An arginine on a strand of the WYL domain-containing protein from Aggregatibacter actinomycetemcomitans stood out in the site studied here, among glutamates, lysines and aliphatic side chains. The binder was a 120-residue nanobody. All structures and binding effects described here were computed, not measured.

Target sequence: MVLNDIVCKVYSGFCGLNYTKLLCRLFFILERSTRPSQSDSISHGNQLDEVIIKVDAKVAHYFTRRALLPNQEIIRHIENGELLIACKNIHEMEIIPLVQYWIPYLMVISPREMQKKITHKLQQYLISNN

Starting nanobody: QVQLQESGGGSVQAGGSLRLSCVASGSIYSIHIMDWYRQAPGKQRELVAGIVSEYFPFYGDFVKGRFTISRDNAKNTVYLQMDSLKPEDTAVYYCAADKGRYSRGLYAYWGHGTQVTVSS

A model of the two together, with the target as the first chain:
């Protein structure tokens, strides 16, 4: 409910006062500009029990030194110096902009719907450059 | 509560293959990550492989493409195909279930382990 209030109040300025609310606002605006009128689910997003993210070895040390993602927990150290990080009890709008900032070094593993959303945006961006 | 039982261990010569199975007593659909760990005498337990849901396998550093994890939720079973086995792969192999919500290690479920012995 709180995140729905944030999304619904983005244009009222309620979200503009801190980084989490600003990221929700920016995400809402970006989603509208890339996919107008197809779905209203973007404006509300999903509350998620857990997001699992693979972190490339090149940036892994930033995430081991401090928590850079909301509710970050390093759950596995895997081959080639990569990490799996879980972010629990979060809304999509808290995490998607951060993952996009770190492209291509952060890859959403779960939930698969979020992985597909980000993949689709990247594919559309590449098509636009042709 | 989920109980895990490993099978498929045994003795094999270097270069050989084994397939480990881990059968759960209940549905594993809600268990986000299933893992295989191993522990050799005098060494710390180490990650061999894991799988998120049925679609994202991941491996420990030493595996180097020799092992393949898979998961069949309909059979409540996790598999570890081990190929090109080396003597240093000799260990007790454990199946583990990570419910995510309890991933801080307090509520992980572990099997009894199965011995794998690789002779030169």
């Amino acid at each position: 409910m709180v995140l729905n209030d944030i999304v619904c109040k983005v244009y009222s300025g309620f979200c503009g006062l801190n980084y989490t609310k600003l990221l929700c606002r920016l995400f809402f605006i970006l989603e509208r500009s890339t996919r107008p009128s197809q779905s209203d689910s973007i404006s509300h997003g999903n509350q998620l029990d857990e997001v699992i993210i693979k972190v490339d070895a090149k940036v892994a040390h930033y995430f081991t030194r401090r928590a850079l993602l909301p509710n970050q927990e390093i759950i596995r150290h895997i081959e080639n110096g990569e990490l799996l990080i879980a972010c629990k009890n979060i809304h999509e709008m808290e995490i998607i902009p951060l993952v996009q900032y770190w492209i291509p070094y952060l890859m959403v593993i779960s939930p698969r719907e979020m992985q597909k959303k980000i993949t689709h945006k990247l594919q559309q961006y590449l098509i636009s450059n042709n | 509560q989920v109980q895990l039982q490993e099978s498929g261990g045994g003795s094999v010569q270097a270069g050989g293959s084994l397939r480990l199975s881990c059968v759960a007593s209940g549905s594993i659909y809600s268990i986000h990550i299933m893992d295989w760990y191993r522990q050799a005498p005098g060494k710390q337990r180490e990650l061999v492989a894991g799988i998120v849901s049925e679609y994202f396998p991941f491996y420990g550093d030493f595996v180097k493409g020799r092992f393949t994890i898979s998961r069949d939720n309909a059979k409540n079973t996790v598999y570890l195909q081990m190929d090109s086995l080396k003597p240093e792969d000799t260990a007790v192999y454990y199946c583990a279930a990570d419910k995510g919500r309890y991933s801080r290690g307090l509520y992980a479920y572990w099997g009894h382990g199965t011995q794998v012995t690789v002779s030169s």

Residues were numbered sequentially along each chain, without an antibody numbering scheme. In the starting model, the target's arginine, R76, formed salt bridges with binder D35 in CDR1 and D98 in CDR3. Each design was made from, and compared with, the best so far, called the working design. Mutated positions always refer to the binder.

## Design 1

With F to E at position 58 (CDR2) and R to D at position 101 (CDR3), the nanobody was predicted to bind far more weakly. F58 had rested against target R76, I78 and L84, while R101 only grazed target K88. The variant could not be placed reliably. A carboxylate probably suited that largely nonpolar patch poorly, although the mutations were not separated.

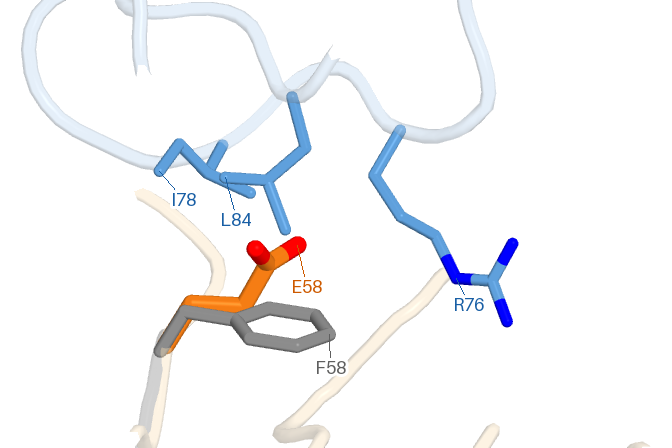
F to E at position 58, overlaid on the earlier pose, with the old side chain gray, the new one orange and target R76, I78 and L84 blue. Dashes in these pictures mark polar contacts in a single prediction; the text follows the consensus of the predictions, so the two can differ.

## Design 2

The calculation strongly disfavored Y to F at position 55 with F to L at position 56, both in CDR2. Y55 had hydrogen-bonded to the backbone of target I109 and touched target R112, and F56 had lain against I109. No dependable pose emerged. Losing either the hydroxyl at 55 or the ring at 56 could have been responsible.

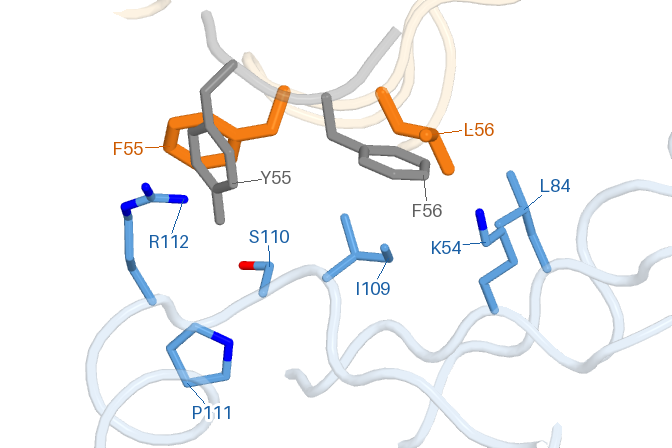
Y to F at position 55 and F to L at position 56, near target I109 and R112.

## Design 3

D to E at position 35 and Y to P at position 59 (CDR2) gave what was expected to be a much weaker binder, with an uncertain pose. D35 had paired with target R76, and Y59 had made a backbone-to-backbone hydrogen bond with target E79. Proline lacks an amide hydrogen and restricts the backbone, while the longer glutamate may have misplaced its charge.

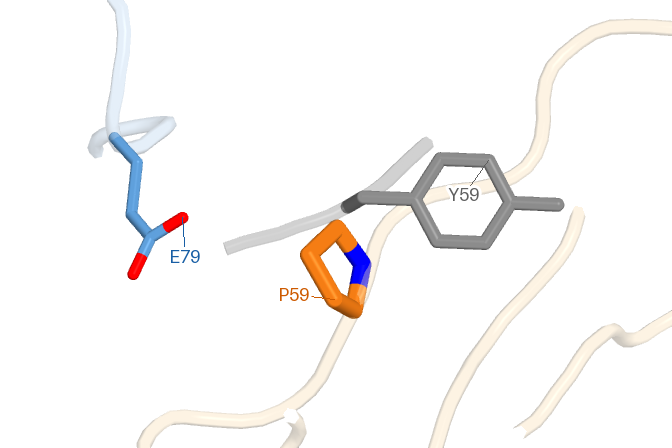
Y to P at position 59, beside target E79.

## Design 4

Predicted binding was essentially unchanged by Y to K at position 59 with R to S at position 104 (CDR3). Like tyrosine, K59 lay against target E79 and kept the backbone hydrogen bond, suggesting that the main chain mattered more than the ring. Neither residue at 104 made a lasting contact. The starting nanobody remained the working design.

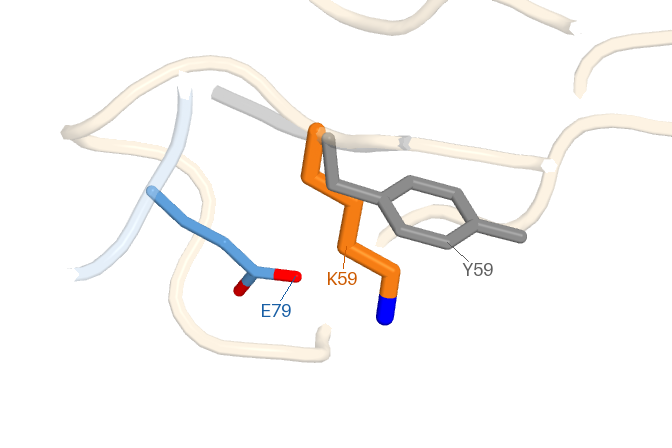
Y to K at position 59, beside target E79.

## Design 5

R to A at position 101 and S to R at position 103, both in CDR3, were favored by the calculation. The glancing contact of R101 with target K88 gave way to a hydrogen bond from the A101 backbone to target E50. R103, like the serine, had no stable partner. Binder R104 gained a salt bridge with E50 and contact with target I75, while binder V52 lost touch with target I52. The smaller residue may have let the loop settle differently. Both mutations were carried forward.

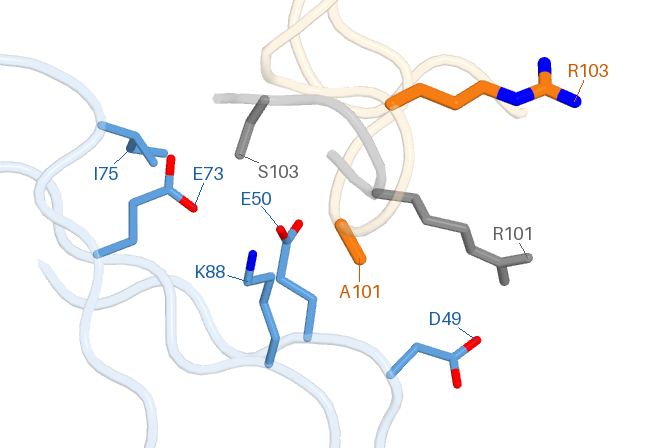
R to A at position 101 and S to R at position 103, with target E50, E73, I75 and K88.

## Design 6

The nanobody carrying F to Y at position 58 and R to E at position 104 was predicted to bind more tightly. Y58 kept the ring contacts with target R76, I78 and L84 and added a hydrogen bond to R76. R104 had paired with target E50 but also sat near the like-charged R76; E104 lay against R76, presumably easing that repulsion. Binder A101 gained contact with target I52, and binder Y102 touched target K88 and hydrogen-bonded to R76 through its backbone. Neither mutation could be credited alone, and both entered the working design.

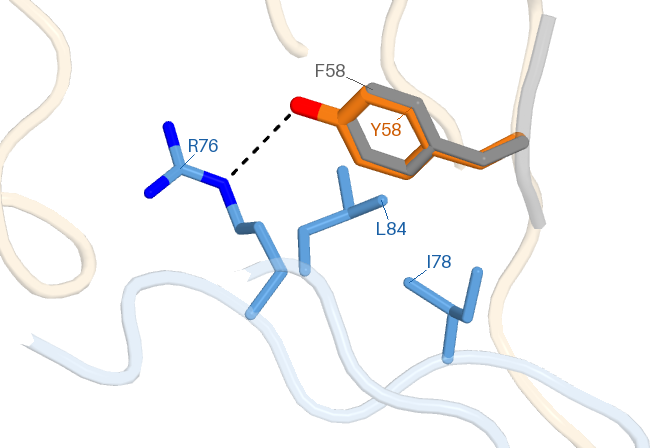
F to Y at position 58, with target R76, I78 and L84.

## Design 7

A far weaker binder was expected from F to R at position 56 with R to Y at position 103. In the working design, F56 lay against target K54 and I109, and R103 now formed a salt bridge with target E73. The variant had no trustworthy pose. It plausibly suffered from a positive charge beside K54, the loss of that salt bridge, or both.

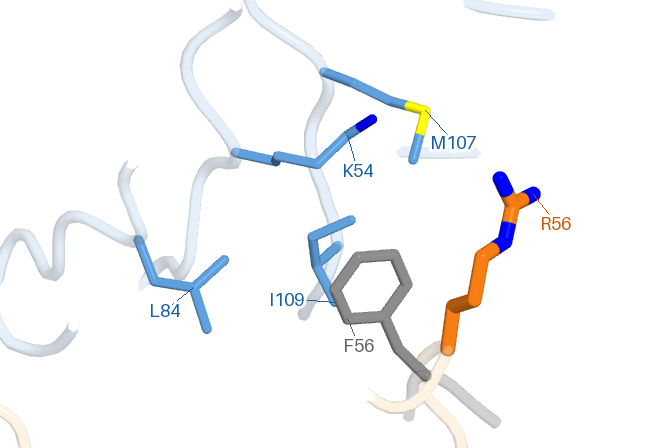
F to R at position 56, overlaid on the earlier pose, with target K54 and I109.

## Design 8

V to L at position 52 (CDR2) made little difference to the calculation and was not kept. Both side chains touched target I52 and I109, so this patch appeared to tolerate a larger aliphatic group. Binder R103 gained a backbone hydrogen bond to target E73, while binder H32 lost its bond to target S110.

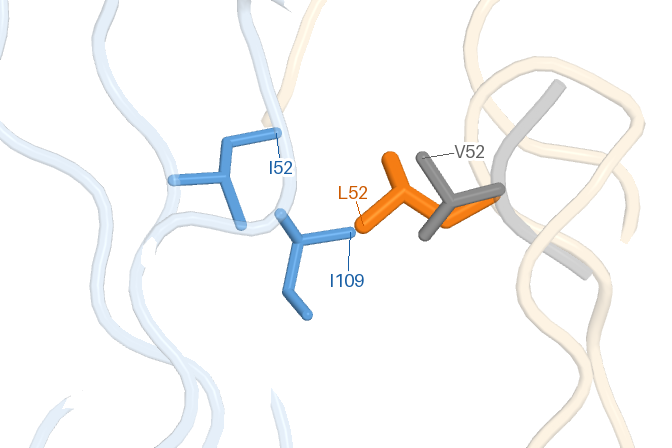
V to L at position 52, with the old binder overlaid on the new pose, near target I52 and I109.

## Design 9

Y to I at position 55 and A to F at position 101 were heavily disfavored by the calculation. I55 still touched target R112. F101 kept contact with target E50 and I52 and reached target I75, but lacked the backbone hydrogen bonds of A101 to E50 and target K88. Binder G100 bonded to K88 instead, while the H32 bond to target S110 and the Y102 contact with K88 disappeared. The bulky ring may have displaced CDR3, though position 55 could also have contributed.

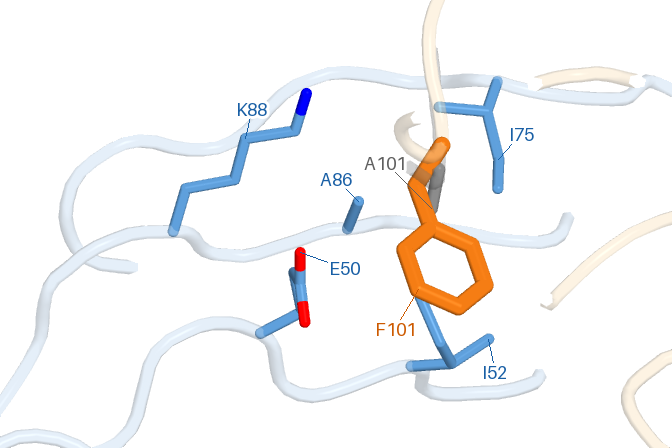
A to F at position 101, with target E50, I52, I75 and K88.

## Design 10

On its own, R to V at position 103 was predicted to weaken binding greatly. The short, neutral valine scarcely reached target E73, with which arginine had formed a salt bridge. Binder A101 also lost its contacts with target E50 and I52, while binder Y102 engaged E50 and G100 bonded to target K88. The arginine therefore seemed to help position the loop.

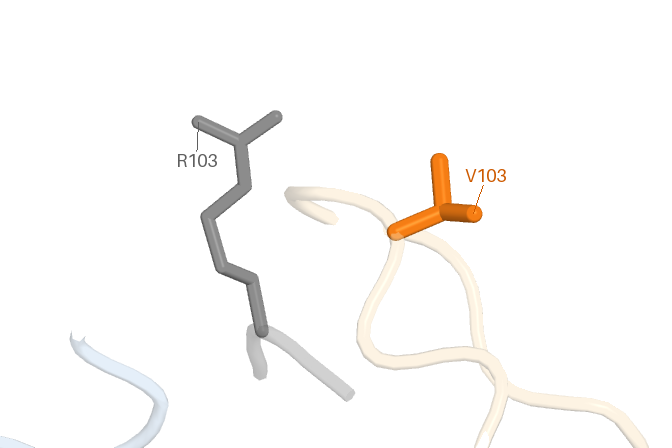
R to V at position 103, with the old binder overlaid on the new pose and no target residue near enough to draw.

## Design 11

Combining H to K at position 32 with D to N at position 35, both in CDR1, produced a nanobody expected to be a much weaker binder. K32 still touched target I52 but exchanged hydrogen bonds to target E50 and S110 for a salt bridge with E50. N35 made only a neutral hydrogen bond to target R76, probably a poor substitute for the aspartate's salt bridge. CDR3 contacts also shifted, with A101 leaving E50 and I52 and Y102 engaging E50 and target I75.

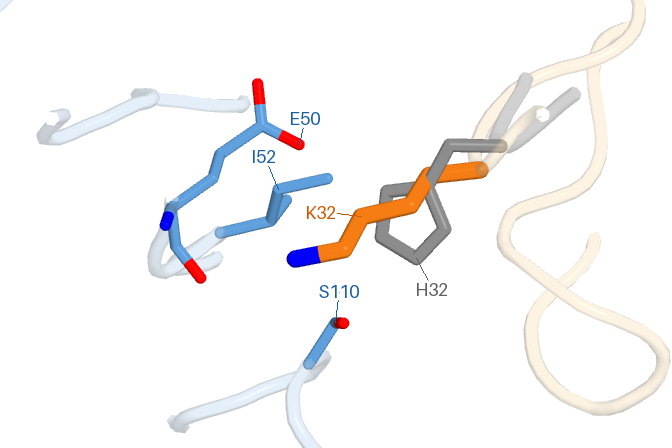
H to K at position 32, with target E50, I52 and S110.

## Design 12

Binding was predicted to be far weaker with H to Y at position 32 and Y to H at position 58. The hydrogen bonds of H32 to target E50 and S110, and the contacts of Y58 with target R76, I78 and L84, gave way to an unreliable pose. Tyrosine may have been too bulky at 32, or histidine too small and polar at 58.

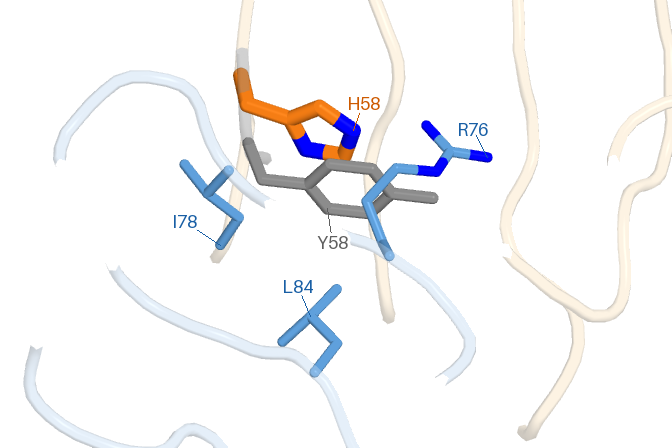
Y to H at position 58, with target R76, I78 and L84.

## Design 13

The calculation sharply disfavored Y to D at position 58 and found no convincing pose. Aspartate could in principle pair with target R76, but it could not cover target I78 and L84 as the ring had. Nonpolar coverage appeared to matter more here than an opposite charge.

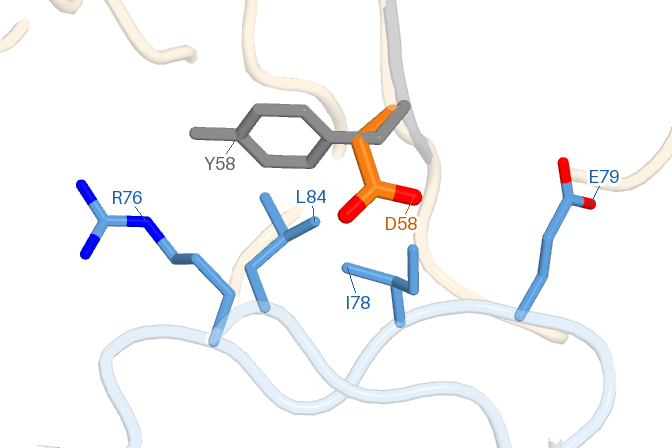
Y to D at position 58, overlaid on the earlier pose, with target R76, I78 and L84.

## Design 14

H to K at position 32, made alone, was expected to give a stronger binder. Lysine formed a salt bridge with target E50 while preserving the hydrogen bond to target S110 and the contact with target I52. Binder A101 let go of E50, and G100 gained a backbone hydrogen bond to target K88. The full positive charge likely suited E50, which also implicated N35 in the loss seen in design 11. This became the working design.

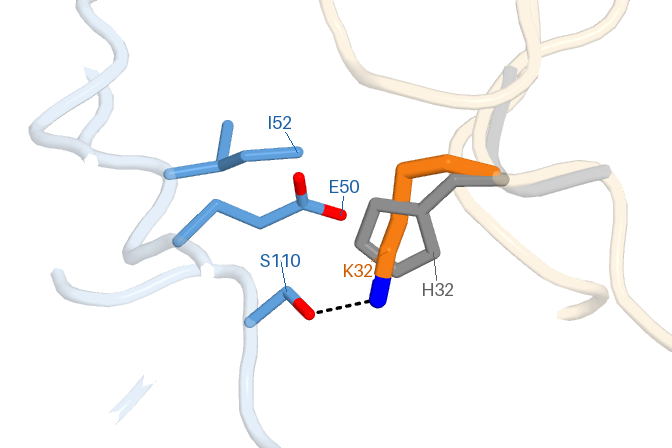
H to K at position 32, with target E50, I52 and S110.

## Design 15

V to I at position 52 with A to D at position 108 (CDR3) was predicted to bind much more weakly. The new isoleucine kept the contact with target I109 and also reached target I52. Neither residue at 108 touched the target consistently. However, binder A101 left target I52, E104 lost its backbone hydrogen bond with target I75, and Y102 engaged target E50 and I75, suggesting a rearranged CDR3.

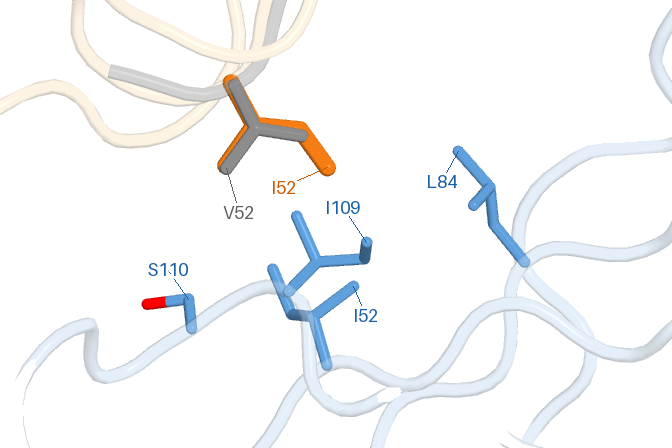
V to I at position 52, with target I52 and I109.

## Design 16

V to I at position 52 alone was neither favored nor disfavored, and valine was retained. The isoleucine again touched target I52 and I109. Binder A101 regained target E50, while the backbone bonds of G100 to target K88 and E104 to target I75 were lost. This pointed to D108 as the liability in design 15, perhaps through an indirect effect on loop shape.

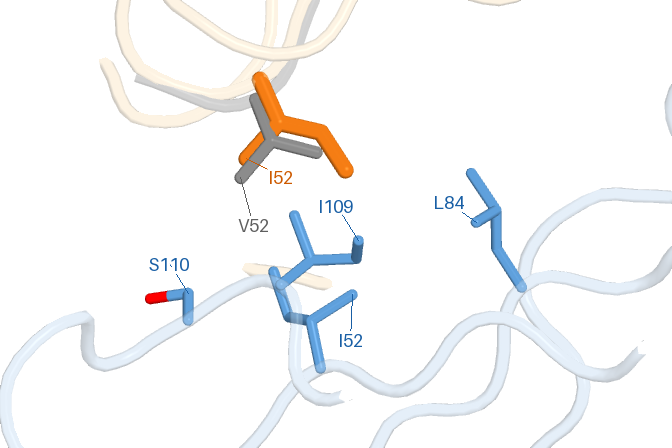
V to I at position 52, with target I52 and I109.

## Design 17

L to E at position 106 (CDR3) left predicted binding about the same. Neither side chain made a persistent contact with the target, which probably explained the tolerance. The mutation was not adopted.

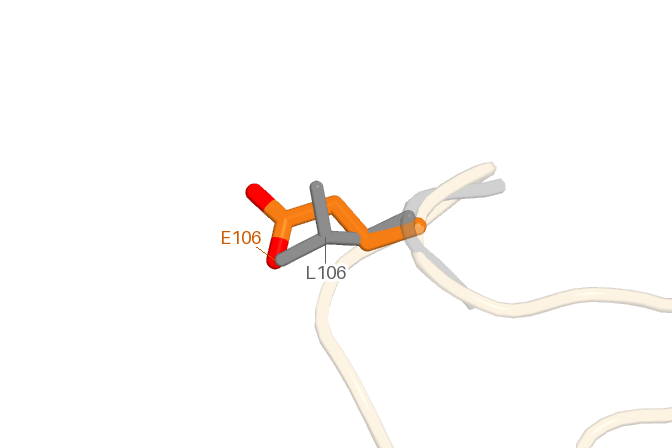
L to E at position 106, with no target residue near enough to draw.

## The final design

Design 14 was the best overall. It carried K32, Y58, A101, R103 and E104, had a confidently modelled interface and was predicted to bind far more tightly than the starting nanobody.

Final sequence: QVQLQESGGGSVQAGGSLRLSCVASGSIYSIKIMDWYRQAPGKQRELVAGIVSEYFPYYGDFVKGRFTISRDNAKNTVYLQMDSLKPEDTAVYYCAADKGAYREGLYAYWGHGTQVTVSS

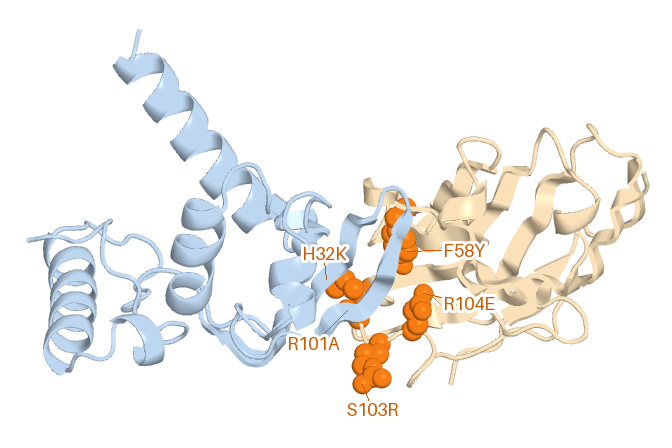
The final complex, with the target pale blue, the binder pale orange and side chains that differ from the start as orange spheres.

The predictions favored a binder organized around target R76, with aspartates at 35 and 98, glutamate at 104, and a tyrosine at 58 that also covered target I78 and L84. They favored lysine at 32 for target E50 and S110, and the retention of Y55 and F56 near target I109. Position 52 accepted valine, leucine or isoleucine, and position 59 appeared mainly to need a backbone able to bond with target E79. In CDR3, the preferred combination was a small residue at 101 and arginine at 103, although the latter's salt bridge with target E73 was not among the final model's contacts.

The changes to avoid were an acid at 58, valine at 103 and, by inference from paired designs, asparagine at 35 and aspartate at 108. Proline at 59, bulk at 101 and loss of the rings at 55 or 56 appeared only in disfavored combinations, so their individual costs remained uncertain.